Biochemist: Which surface of this bacterial lipoprotein does our 94-residue minibinder cover?

The target is: MSALLRNSGVLLLALGLAACQPPEPPVLAPAAKATTQPVQQAANDDLDPMARTPIVDAPSEEGTSGDDAPAVASVALDHAGDVLVGQHMTDLKALGPWKAQGAKEFFEGDCEYYDGKGLPPGVSMMTDDDRVVRFDLKPGDEPELPVEQPGPFGLRIGMTRAQAMAQFPKPPVSSPHAYDGDQGEYLTWQDPGSDLGIRLELFEGKVTRMYWGTSDAIELIEGCA

The starting binder is: MKEKIELDASNPEDLERLARLKEEDPSALVILVLDGISPEEAAEILFEPPGDLKVLVELPEDDPEDEIELRKKLRKVPGKSFSVFFRRREERKR

Predicted complex (target, then binder):
């Protein structure tokens, strides 16, 4: 079954290629606070997330006074807050401390998840051989409360399938969830201009978690396991 | 490598040890084996976050329907302390 889902991921490649070919209109929706990859608009402009300053245009939350909505941070396919895909953990000491979730110890491998205040709320980072490869966003400790931190393209935990589909720059590829039977679905979008992408997990038509980063890392539906 | 403590979720003494480890040695590595308990019982055990305790949950190899139901229930386990990983018993050797 998992191999077939990975083969479905291969079919995703074929389908994704077709979906990416015909209209490669603006890959980032205007509502997204995009990354440096070209379209990180933001503080300047909803539509033009200039590649020059991926995080600068995201400081939309800086204008917020103290007791307003919960703080959110800029995210895009290549970052979460000030943490970038590809950074080595030694380069992240100033944003620490970091707390390992333990995958390296349990599985005796190179994959690990870290938590820390240097990440946006509800976001963990996955590293491979101590380099950041992916970020995961999921509900916090009070699951009845809304998750305020958005993902790339403005995607949010709790969106309906239709709402989520509308946020992608191009249609994502749908595939069955490995564990949820007919109730679960992956929506996967890979950036044709980079090795980055995002995968949403939907349950009963709602987004329940998401992860973004390198194309290889977002294929790991069990994370570091 | 750090010693891994294997606890049986169906054994009340092991559950008491799990509770003590959360307070006394939160740096411990725990493998929690779910043989012989229902997804509802497993979710109750895991509903309280383990704090800093790192827990690998090991699923019974013969119950794929229980795995699906358990994973559905565990979407509601608080995410702040997710040192909880899932592995089938046969996958321990990978």
């Amino acid at each position: 079954m998992s191999a077939l889902l990975r083969n479905s991921g291969v079919l995703l490649l074929a389908l994704g290629l077709a979906a990416c070919q015909p209209p490669e209109p603006p890959v980032l929706a205007p509502a997204a606070k995009a990354t440096t990859q070209p379209v990180q608009q933001a503080a300047n402009d909803d539509l033009d997330p200039m590649a020059r300053t991926p995080i600068v245009d995201a400081p939309s939350e800086e204008g917020t006074s103290g007791d307003d909505a919960p703080a959110v941070a800029s995210v895009a396919l290549d970052h979460a807050g000030d943490v970038l895909v590809g950074q080595h953990m030694t380069d992240l000491k100033a944003l620490g401390p970091w707390k390992a979730q333990g995958a390296k110890e349990f599985f005796e491998g190179d994959c690990e998840y870290y938590d820390g205040k240097g990440l946006p709320p509800g976001v963990s980072m996955m590293t491979d051989d101590d380099r950041v490869v992916r970020f995961d966003l999921k509900p916090g400790d009070e699951p009845e409360l809304p998750v305020e931190q958005p993902g790339p393209f403005g995607l949010r935990i709790g969106m309906t399938r239709a709402q989520a589909m509308a946020q992608f720059p191009k249609p994502p590829v749908s595939s069955p969830h490995a564990y949820d039977g007919d109730q679960g679905e992956y929506l996967t979008w890979q950036d044709p201009g980079s090795d980055l992408g995002i995968r949403l997990e939907l349950f009963e038509g709602k987004v329940t978690r998401m992860y973004w980063g390198t194309s290889d890392a977002i294929e790991l539906i069990e994370g570091c396991a | 490598m750090k010693e891994k403590i294997e606890l049986d979720a169906s054994n009340p003494e092991d559950l008491e040890r799990l509770a003590r480890l959360k307070e006394e040695d939160p740096s411990a590595l725990v493998i929690l084996v779910l043989d012989g308990i229902s997804p509802e019982e497993a979710a109750e055990i895991l509903f309280e976050p383990p704090g800093d305790l790192k827990v690998l949950v090991e699923l019974p190899e013969d119950d794929p329907e229980d795995e699906i139901e358990l994973r559905k229930k565990l979407r509601k386990v608080p995410g702040k302390s997710f040192s909880v990983f899932f592995r089938r018993r046969e996958e321990r050797k990978r």

Structural biologist: The structures and binding effects are all computed, so treat them as plausible estimates that nobody has measured. The binder's strands lay L29, L56 and F85 over a target helix bearing F106 and F107. Its third helix sets I68 and R71 against target Y179, and salt bridges line the edges.

Biochemist: Does binding rise after P64R in the binder?

Structural biologist: No, it is predicted to stay flat. The pose shifts, but neither proline nor arginine at this third-helix position holds a lasting contact with the target. The starting design stays.

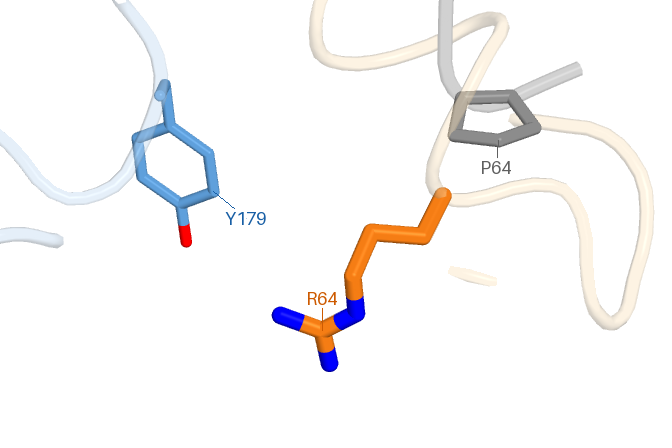
Binder P64R near target Y179, with the old side chain gray, the new one orange and target residues blue. These views use one predicted model apiece and draw its polar contacts as dashes; the description keeps to bonds found in a majority of the models.

Biochemist: What is the expected effect of M1N with K72F?

Structural biologist: They are expected to diminish binding greatly. Loop residue M1 only grazes target E108, while K72, in the third helix, lies against target F203. The mutant has no reliable placement, so neither replacement can be singled out, and both are dropped.

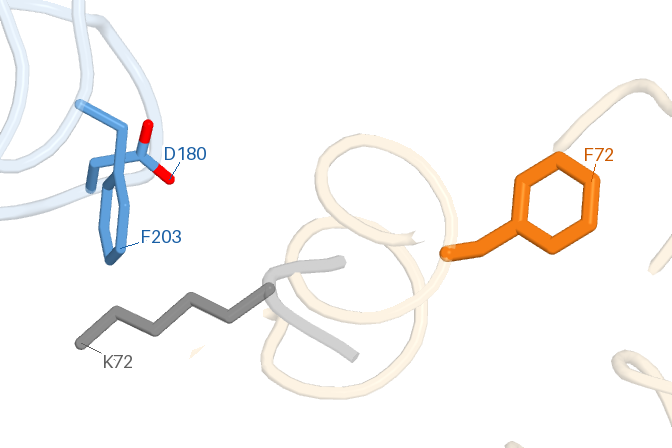
Binder K72F laid onto the earlier pose, with target D180 and F203.

Biochemist: How is binding affected by K72R with F85S?

Structural biologist: Very negatively in the prediction, which finds no convincing pose. F85, on the fourth strand, nestles among target Q101, A103, F106 and F107. Arginine preserves the charge at 72, so losing that ring is the likelier cause, though it isn't tested alone. Neither is kept.

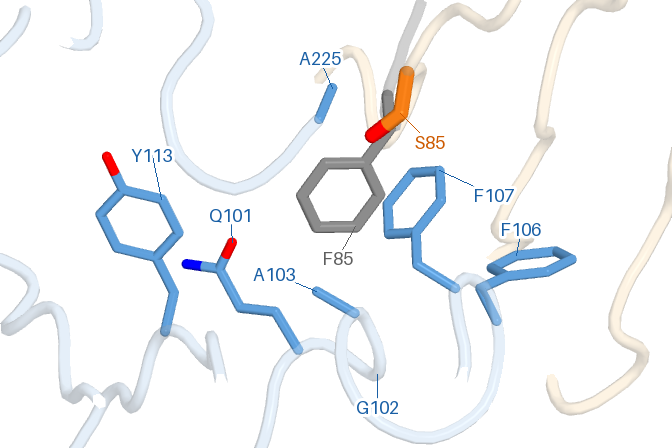
Binder F85S with target Q101, A103, F106 and F107.

Biochemist: What do D63A and P64R together do to binding?

Structural biologist: They strengthen predicted binding greatly, giving the best design so far. Loop position 63 holds no lasting target contact before or after, but the binder shifts and R64 forms a salt bridge with target E222. Binder R75 and S83 gain hydrogen bonds to target H177 and Q101, respectively. Since P64R alone changes little, removing the neighbouring negative charge may free the arginine to reach the target.

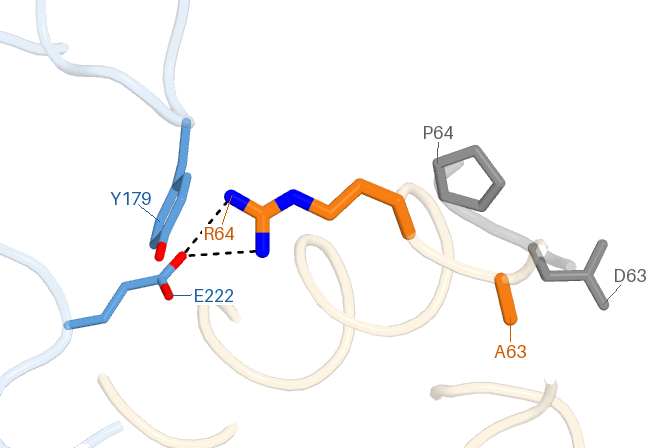
Binder D63A and P64R with target Y179 and E222, the old binder laid onto the new pose.

Biochemist: From that design, does binding rise after D52N with R71I?

Structural biologist: No, it is predicted to fall sharply, with no dependable pose, and both are discarded. Loop residue D52 just brushes target K99. Binder R71 does much more, lying against target Y179, pairing with E222 and hydrogen-bonding to the backbone of A225. Isoleucine cannot supply those polar contacts, although either replacement could contribute.

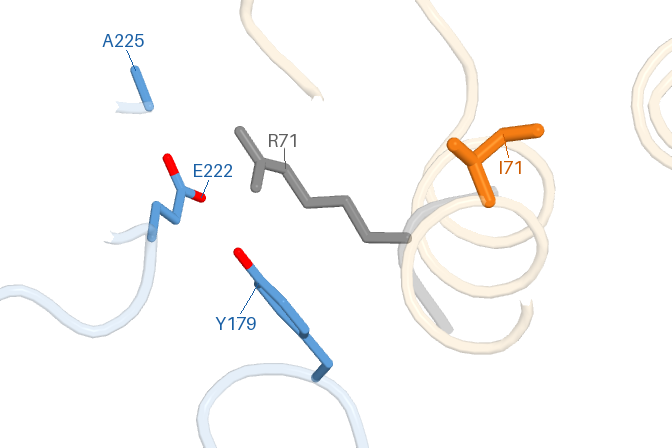
Binder R71I laid onto the earlier pose, with target Y179, E222 and A225.

Biochemist: What should I expect from I68V with F82S?

Structural biologist: They are expected to enhance binding, and this mutant becomes the best design so far. The smaller valine still rests against target Y179. In a binder loop, F82 has no consistent partner, whereas serine lightly meets target Q101. The pose shifts and the hydrogen bonds to target H177 and Q101 disappear, so the contacts don't readily explain the gain.

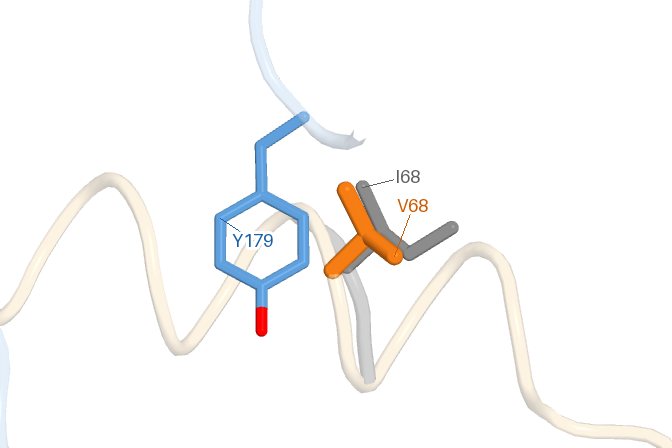
Binder I68V with target Y179, the old binder laid onto the new pose.

Biochemist: How is binding affected by P78Q with S82Y?

Structural biologist: Negatively, by a wide predicted margin, so neither stays. These loop residues start out skimming target D141 and Q101, respectively. The mutant sits differently, with Q78 grazing target R209 and Y82 lacking a stable partner. Losing proline's rigidity or adding tyrosine's bulk may alter the loop.

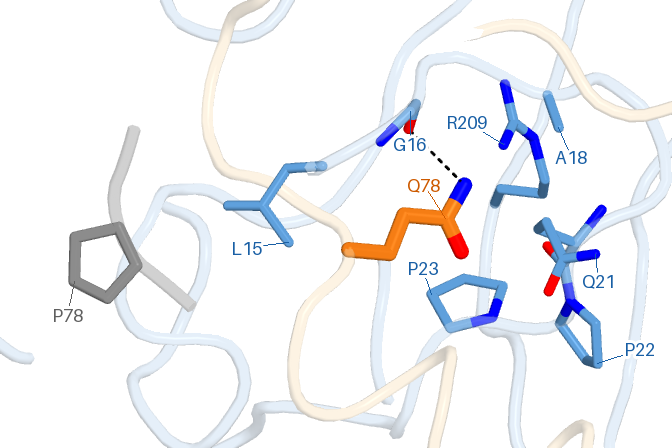
Binder P78Q with target residues including P22, P23 and R209, the old binder laid onto the new pose.

Biochemist: What does D52N with R88K do to binding?

Structural biologist: It weakens modelled binding severely, leaving the placement uncertain, and is set aside. By now binder D52 forms a salt bridge with target K99, while R88, on the fourth strand, has no regular target contact. Both mutants containing D52N fare badly, which suggests that its charge matters, but neither isolates it.

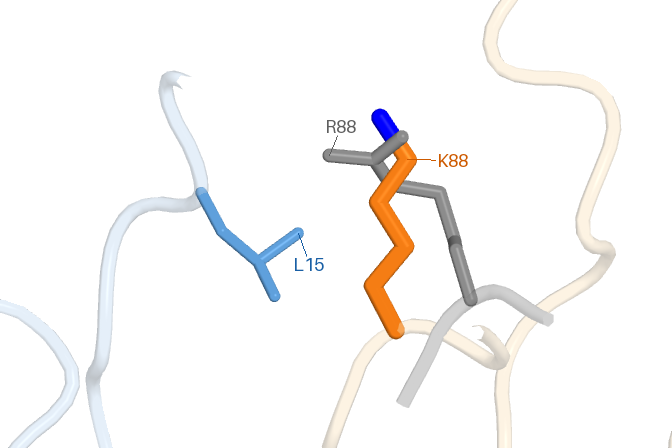
Binder R88K laid onto the earlier pose, with target L15.

Biochemist: Does binding rise after S27D?

Structural biologist: Yes, it is predicted to rise. The loop serine has no lasting partner, whereas aspartate forms a salt bridge with target K99, which probably accounts for the gain. The pose also adjusts, bringing binder K4 against target E105. This is now the best design so far.

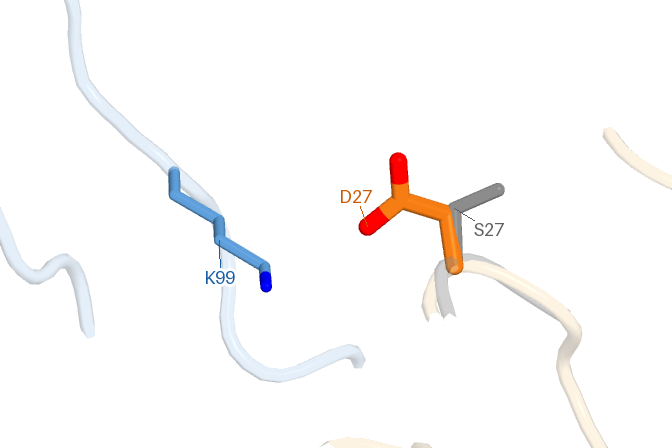
Binder S27D with target K99, the old binder laid onto the new pose.

Biochemist: What is the expected effect of R71Q?

Structural biologist: It is expected to diminish binding greatly, so arginine stays. R71 lies against target Y179 and pairs with E222, while the mutant has no trustworthy pose. Glutamine is polar but shorter and neutral, so this site seems to need reach, positive charge or both.

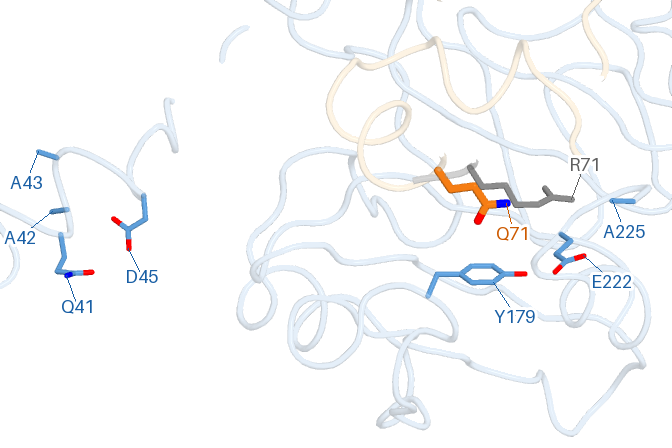
Binder R71Q with target residues including Y179, E222 and A225.

Biochemist: How is binding affected by E61G with S83N?

Structural biologist: Negatively, according to the prediction, and the pair is dropped. Both sit in loops: position 61 has no firm target contact either way, and 83 only brushes target Q101 with either side chain. As the pose shifts, binder F85 gains contact with target G102, and binder K4 stops resting against target E105. These small changes don't clearly explain the loss.

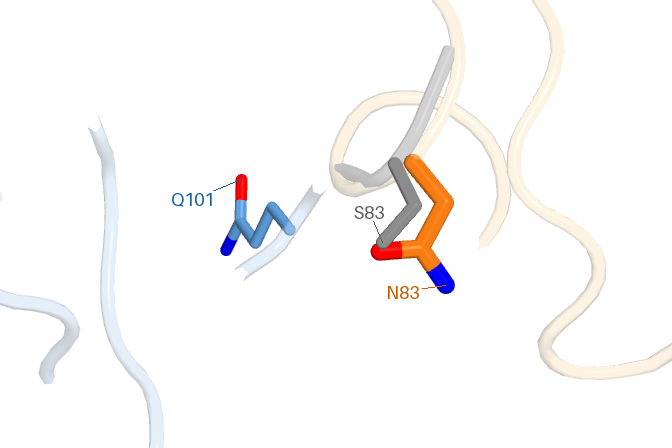
Binder S83N with target Q101.

Biochemist: What does E90K do to binding?

Structural biologist: Nothing notable; predicted binding holds steady. The pose moves, but neither side chain at this loop position engages the target, which may be why reversing the charge matters little. The best design so far keeps E90.

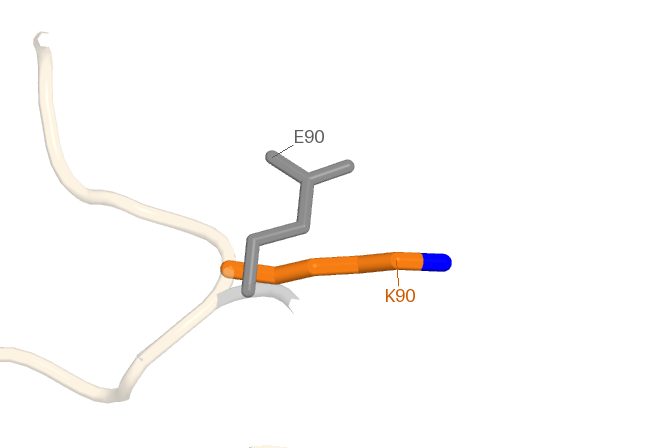
Binder E90K, the old binder laid onto the new pose, with no target residue near enough to draw.

Biochemist: Does binding rise after R71I alone?

Structural biologist: No, computed binding falls steeply, and no reliable pose emerges. This replacement is therefore damaging even without D52N. A hydrophobic side chain apparently cannot stand in for an arginine that both covers target Y179 and pairs with E222, so R71 remains.

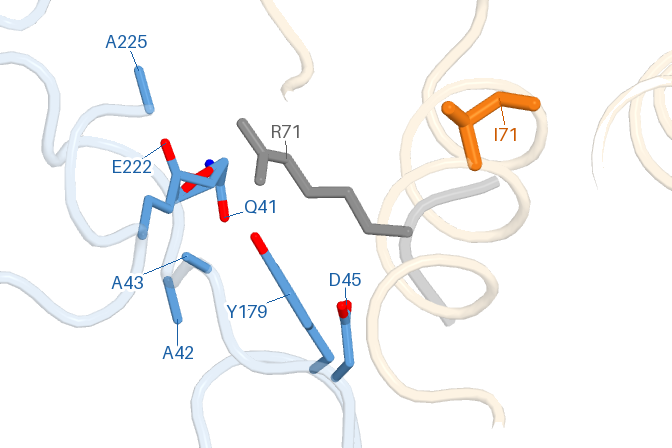
Binder R71I laid onto the earlier pose, with target residues including Y179, E222 and A225.

Biochemist: What effect should L56F have?

Structural biologist: It is expected to diminish binding greatly. L56, on the third strand, fits against target F106 and F107, and the mutant cannot be placed with confidence. Phenylalanine is also hydrophobic, but its larger, rigid ring probably crowds this patch. Leucine stays.

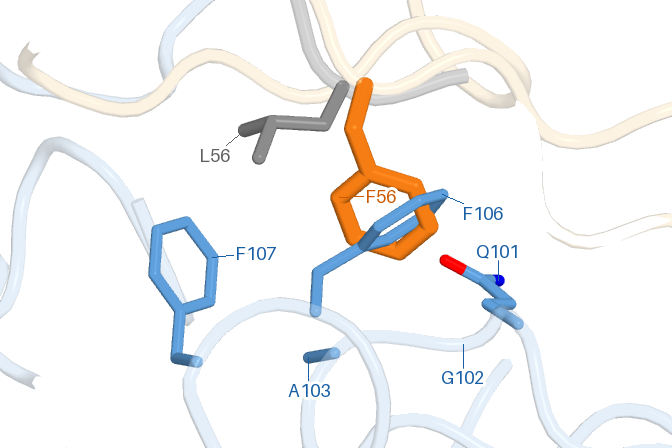
Binder L56F laid onto the earlier pose, with target A103, F106 and F107.

Biochemist: How is binding affected by P78Y with K80W?

Structural biologist: Very negatively, as modelled, so neither is kept. In this binder loop, P78 rests on target P143 and K80 skims target D141. Afterwards Y78 has no stable partner and W80 just reaches target R209. The shifted binder gains some contacts, including R75 against target F203, but loses others, notably the salt bridge from R64 to target E222. The bulky rings may push it out of register.

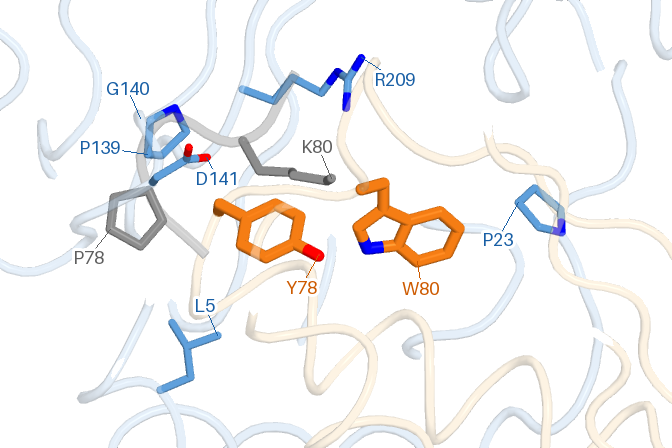
Binder P78Y and K80W with target P139, G140, D141 and R209, the old binder laid onto the new pose.

Biochemist: Which design is best overall?

Structural biologist: The one carrying S27D, D63A, P64R, I68V and F82S. It is predicted to bind far better than the start, and its interface is modelled with confidence.

Its sequence is: MKEKIELDASNPEDLERLARLKEEDPDALVILVLDGISPEEAAEILFEPPGDLKVLVELPEDAREDEVELRKKLRKVPGKSSSVFFRRREERKR

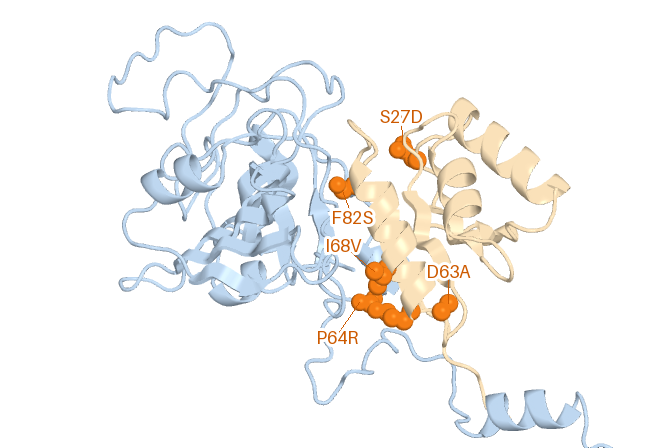
The whole final complex, with the target pale blue, the binder pale orange and side chains that differ from the start as orange spheres.

Biochemist: So what does this target want from a binder?

Structural biologist: The predictions favor a closely fitted hydrophobic face over target F106 and F107, made of binder L29, I31, L56 and F85, with leucine at 56 and probably an aromatic ring at 85. Along the third helix, they favor a modest aliphatic residue at 68 against target Y179, and arginines facing the target's acids: R71 and R64 toward E222, the latter accompanied by alanine at 63, and R75 toward D180. Target K99 is best met by aspartate at binder position 27, and possibly at 52 too.

They argue against isoleucine or glutamine at 71 and phenylalanine at 56. Less certainly, because those replacements come in pairs, they also discourage shrinking F85 or remodelling the loop around P78 with bulky side chains.